Engineer: The site on sporulation protein YqfC, from an unclassified Anaerotignum, mixes hydrophobic side chains, acidic groups and exposed strand backbone. How does a nanobody satisfy all three?

The target sequence is: MDLRRGVTEALDLPKEIMLDLPLISLTGREEITVENHKGILTYGEESIRVGTKVGTLCIRGQDLGLKQLTGDALVITGKLIAIEFLT

The starting nanobody is: QVQLAESGGGLVQPGGSLRLSCSASGGTSSIITMGWYRQAPGKQRELVASILASDSSVTNYADSVKGRFTISRDNVEKRVYLEMNNLKPEDTAVYYCNARSGRTRYWGQGTQVTVSS

Analyst: Every structure and binding outcome here comes from a model, with nothing measured. Numbering runs sequentially along each chain, without an antibody scheme.

The binder's CDR1 and CDR2 lie against target I40, Y43 and the stretch from L66 to L69. In CDR3, R100 and R105 form salt bridges with target E45 and D63, R103 pairs with target E30, and G102 makes a backbone hydrogen bond with target L66.

Engineer: What does L52I do in the binder's CDR2?

Analyst: Predicted affinity is higher, and this becomes the parent, the best design so far on which further mutations are made. Leucine packs against target I40 and L69. Isoleucine keeps both and adds L66, which binder T33 now also reaches. Branching closer to the backbone may suit this hydrophobic patch.

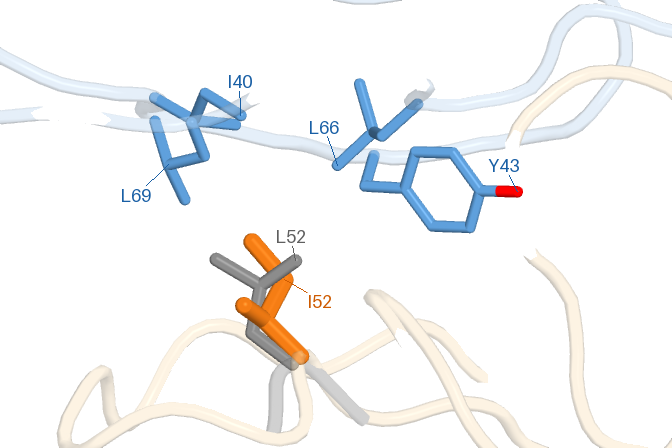
L52I near target I40, Y43, L66 and L69, with the old side chain gray, the new one orange and target residues blue. Only one of the repeated predictions is pictured each time, with dashes for its possible hydrogen bonds; a bond that most other predictions lack is treated as absent in the text.

Engineer: What about I52F+G102V?

Analyst: The pair is computed to be strongly unfavorable and is dropped. The parent's I52 sits in that patch while G102 bonds to the target backbone, but the variant has no reliable pose. Both side chains grow, and this step cannot separate their effects.

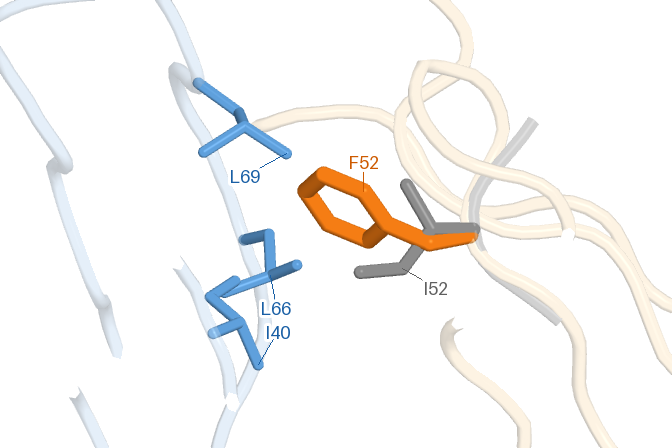
I52F laid onto the parent's pose, with target I40, L66 and L69.

Engineer: How does R100L+R103I fare in CDR3?

Analyst: It is predicted to bind far more weakly, so the parent stands. Besides its salt bridges, R100 hydrogen-bonds to the backbone of target D63 and L64. R103 does likewise with E30 and G78, and rests against T77 and G78. Hydrocarbon side chains can supply neither charge nor hydrogen bonds, which may be why no convincing complex emerges.

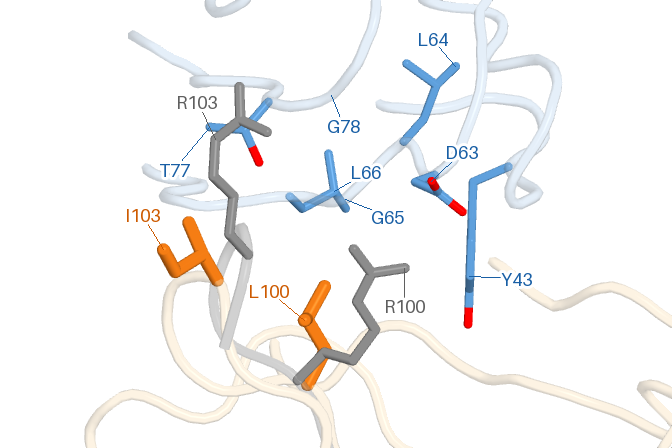
R100L+R103I with target Y43, D63, L64, T77 and G78.

Engineer: And R100Q alone?

Analyst: Predicted affinity is much lower, and the mutation is discarded. Glutamine can donate hydrogen bonds, but it is shorter and cannot replace arginine's salt bridges to target E45 and D63. With the pose now uncertain, polarity alone appears insufficient.

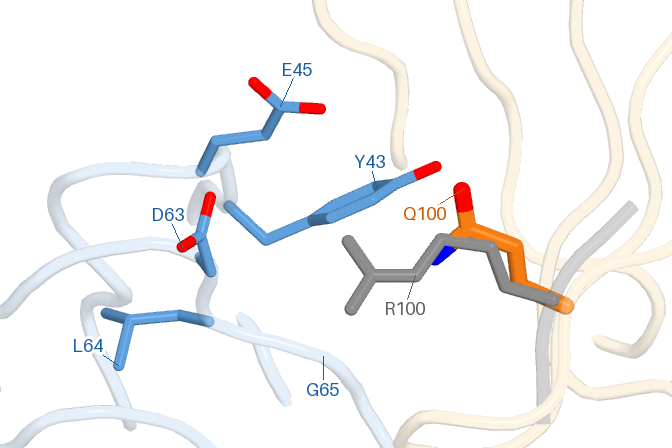
R100Q among target Y43, E45, D63 and L64.

Engineer: What happens with S54T+G102Y?

Analyst: That is computed to be highly unfavorable, with no trustworthy pose, and is not kept. In the parent, CDR2's S54 only grazes target L69, whereas G102 sits directly against the strand. A tyrosine ring could crowd that approach, though the threonine's share is unknown.

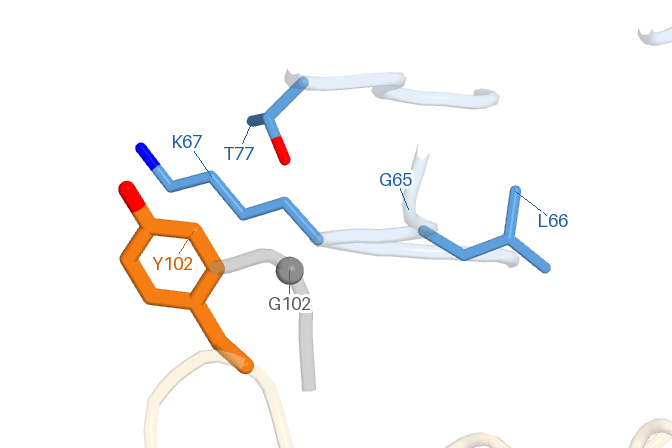
G102Y beside target G65, L66, K67 and T77.

Engineer: How about R100M?

Analyst: The variant is predicted to bind much more weakly and is set aside. Methionine is long and flexible like arginine, but lacks the charged tip that engages target E45, D63 and the nearby backbone. No dependable pose remains, suggesting that length does not suffice either.

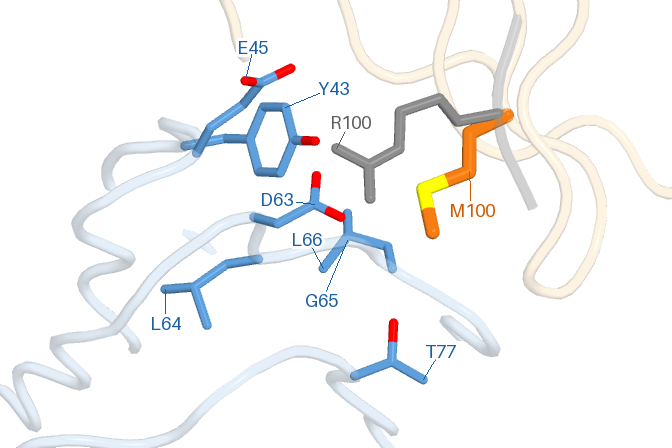
R100M laid onto the parent's pose, with target Y43, E45, D63 and L64.

Engineer: What does G102D do by itself?

Analyst: Predicted affinity is far lower, so glycine stays. The model cannot place this variant with confidence. Aspartate still has the backbone atoms that bond to target L66, so the difficulty may be its added bulk, its charge or a loop shape that favors glycine.

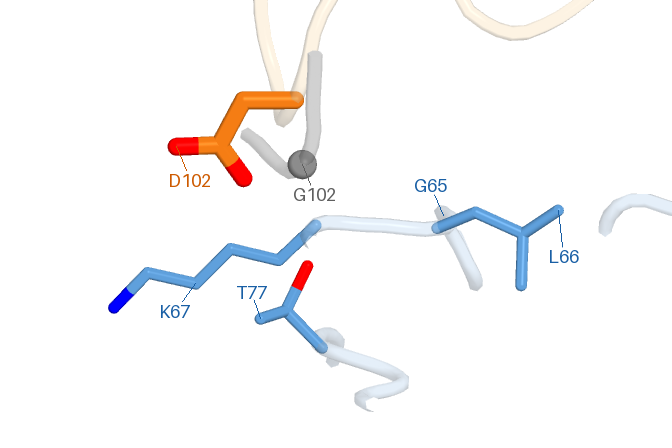
G102D beside target G65, L66, K67 and T77.

Engineer: And G102S?

Analyst: It is computed to be very unfavorable and is also left behind. Even small, neutral serine gives no clear pose in place of the pairing with target L66. That points toward tight space or a backbone conformation that only glycine adopts easily.

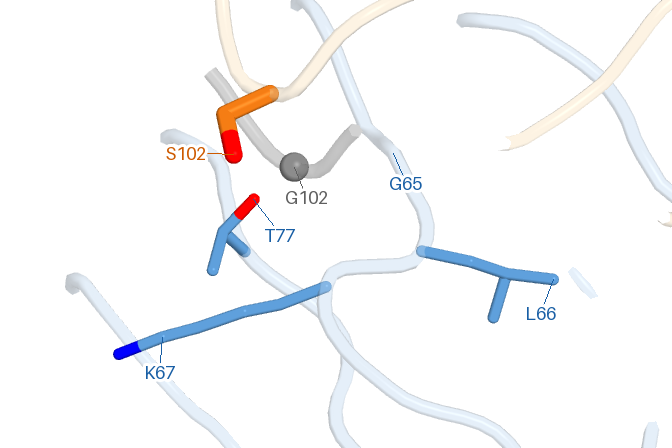
G102S next to target G65, L66, K67 and T77.

Engineer: What is the result of S54R+R100H?

Analyst: This design is predicted to bind far more weakly, and the parent is unchanged. Its pose is unresolved. Histidine is short and mostly neutral, a poor substitute for the arginine facing target E45 and D63. That fits the other replacements at 100, although a large arginine at 54, near target L69, could contribute.

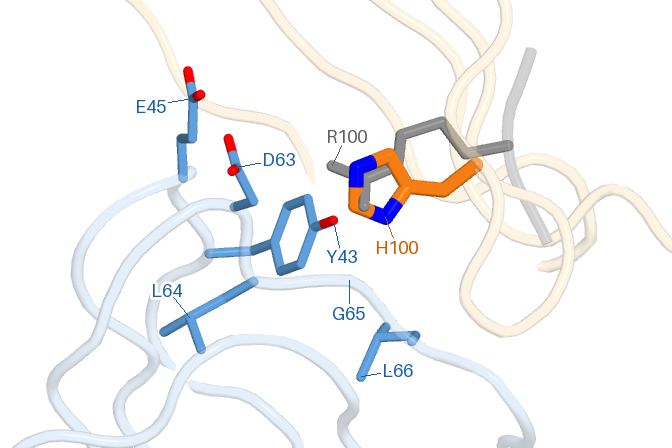
R100H with target Y43, E45, D63 and L64.

Engineer: Where does I32V+R100A land?

Analyst: Its predicted affinity is much lower, and neither mutation is retained. Valine trims the CDR1 side chain lying against target L66 and K67, while alanine removes the arginine's whole polar network. No credible pose results. Since losing R100 is damaging alone, this says little about valine.

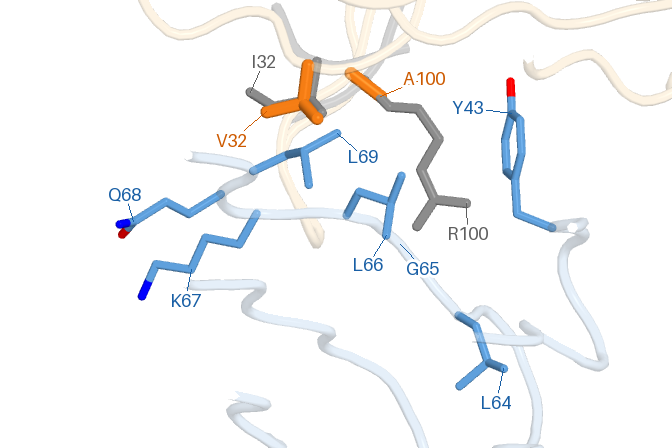
I32V+R100A with target Y43, L64, L66 and K67.

Engineer: What about T33I+S101N?

Analyst: The combination is computed to be favorable and becomes the parent. In CDR1, isoleucine keeps threonine's packing on target Y43 and L66 and adds G65. In CDR3, asparagine merely brushes target L66 and K67, as serine does. Elsewhere, binder I32 reaches target Q68, R100 gains a hydrogen bond to target Y43, and I52 loses target L69. Fuller hydrophobic packing at 33 is a plausible reason, but neither mutation is tested alone.

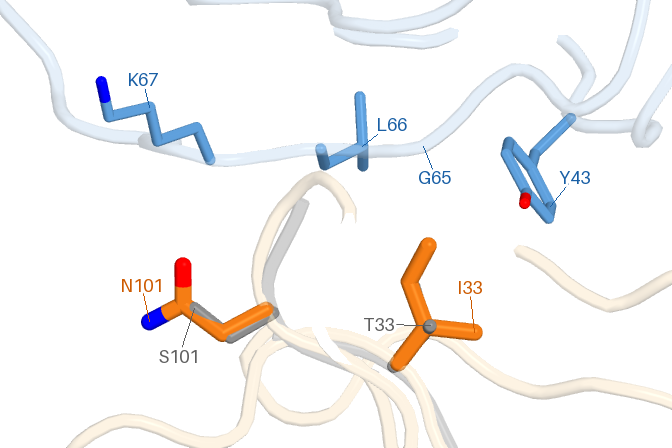
T33I+S101N with target Y43, G65, L66 and K67.

Engineer: How does I33T+G102N compare?

Analyst: It is predicted to bind much more weakly, so the parent keeps I33 and G102. The reversal shrinks the side chain against target Y43, G65 and L66, and the complex becomes uncertain. Earlier designs dock with T33, so the glycine replacement is the likelier cause.

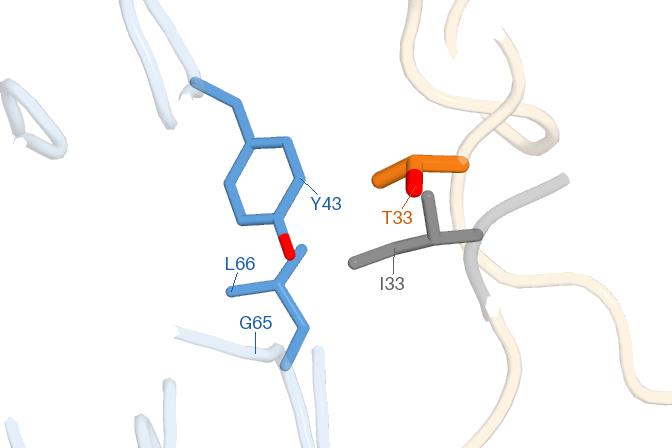
I33T near target Y43, G65 and L66.

Engineer: And S50G+R105F?

Analyst: Predicted affinity is far lower, and the pair is dropped without a well-defined pose. CDR2's S50 has only marginal contact with target Y43, while R105 forms salt bridges with target E45 and D63. An uncharged ring probably suits those acids poorly, but glycine might also loosen CDR2.

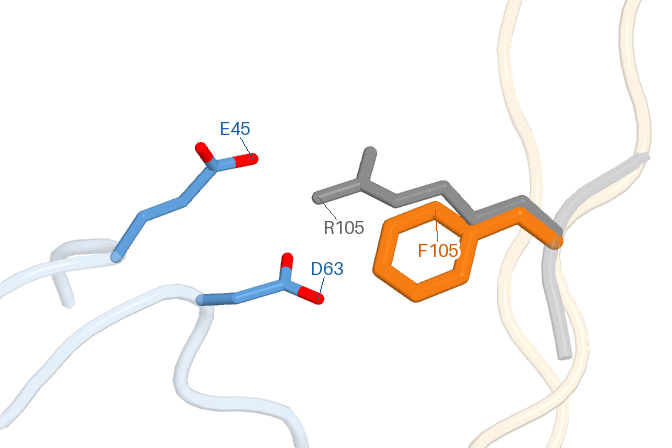
R105F laid onto the parent's pose, with target E45 and D63.

Engineer: What does S54A change?

Analyst: Predicted affinity is about the same, and the parent stays. Serine just skims target L69, and alanine makes no consistent contact. The hydroxyl seems to contribute little.

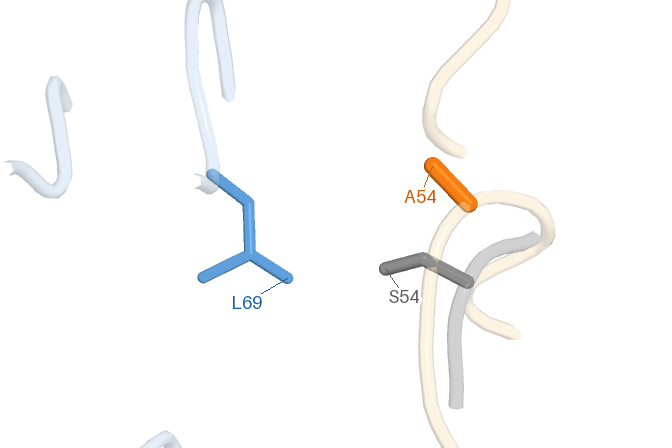
S54A near target L69.

Engineer: What happens with I32T?

Analyst: It is predicted to bind more tightly and becomes the parent. Isoleucine packs along target L66, K67 and Q68. Threonine keeps only the L66 packing but adds a hydrogen bond to that residue's backbone. Binder I52 also trades target I40 for Y43. Satisfying an exposed backbone group may be worth more here than broader hydrophobic contact.

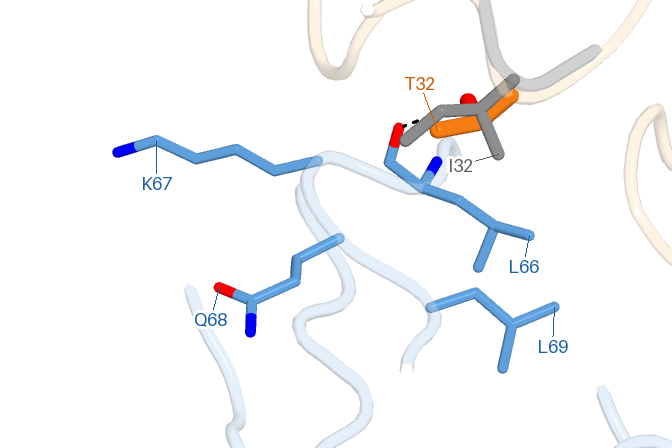
I32T alongside target L66, K67, Q68 and L69.

Engineer: How does S50K do?

Analyst: The mutation is computed to be strongly unfavorable and is not adopted. Where serine hardly meets target Y43, lysine packs on Y43 and E45 and forms a salt bridge with E45. Binder N60 exchanges packing on target Y43 for a hydrogen bond to its backbone, and I33 loses target G65. These contacts do not readily explain so large a drop. Burying a charge beside an acid already paired with arginines may cost more than it returns.

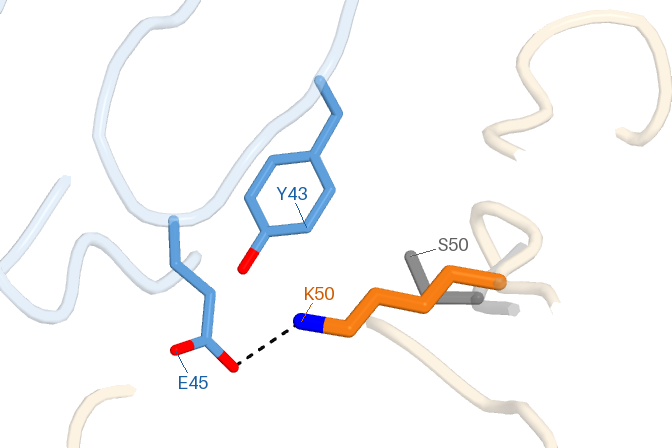
S50K with target Y43 and E45.

Engineer: And I52F on its own?

Analyst: Predicted affinity is much lower, so isoleucine remains. Phenylalanine keeps the contacts with target Y43 and L66 and adds I40 and L69. However, binder I33 loses target G65 and framework-adjacent V58 in CDR2 loses target T42. The ring may gain its contacts by displacing its neighbors.

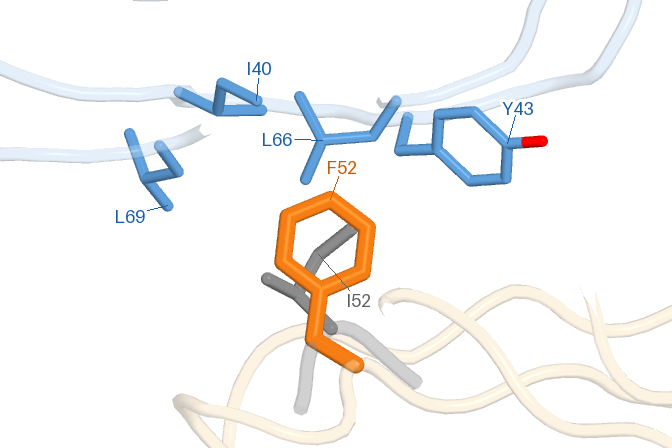
I52F among target I40, Y43, L66 and L69.

Engineer: Which design comes out best overall?

Analyst: The one carrying I32T+T33I+L52I+S101N. It is predicted to bind far more tightly than the start, with a confidently modelled interface.

Its sequence is: QVQLAESGGGLVQPGGSLRLSCSASGGTSSITIMGWYRQAPGKQRELVASIIASDSSVTNYADSVKGRFTISRDNVEKRVYLEMNNLKPEDTAVYYCNARNGRTRYWGQGTQVTVSS

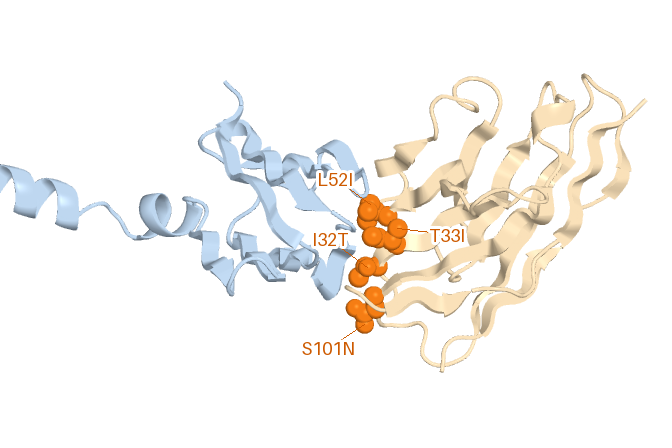
The final complex, with the target pale blue, the binder pale orange and side chains that differ from the start as orange spheres.

Engineer: So what does this target want from a binder?

Analyst: The predictions favor arginine at binder 100, facing target E45, D63 and the neighboring backbone, and glycine at 102, paired with target L66. Every variant replacing either loses its reliable pose. R103 and R105 also meet target acids and look worth keeping, though each is only changed alongside another mutation.

Around target Y43 and L66, the predictions favor moderate, branched side chains: isoleucine at 52, probably isoleucine at 33, and threonine at 32 to hydrogen-bond with the backbone. Framework Y37 and N60 add contacts with target E45 and Y43, while position 54 accepts serine or alanine. They argue against removing the CDR3 charges, adding any side chain at 102, or placing lysine at 50 or phenylalanine at 52, even though those last two make extra contacts.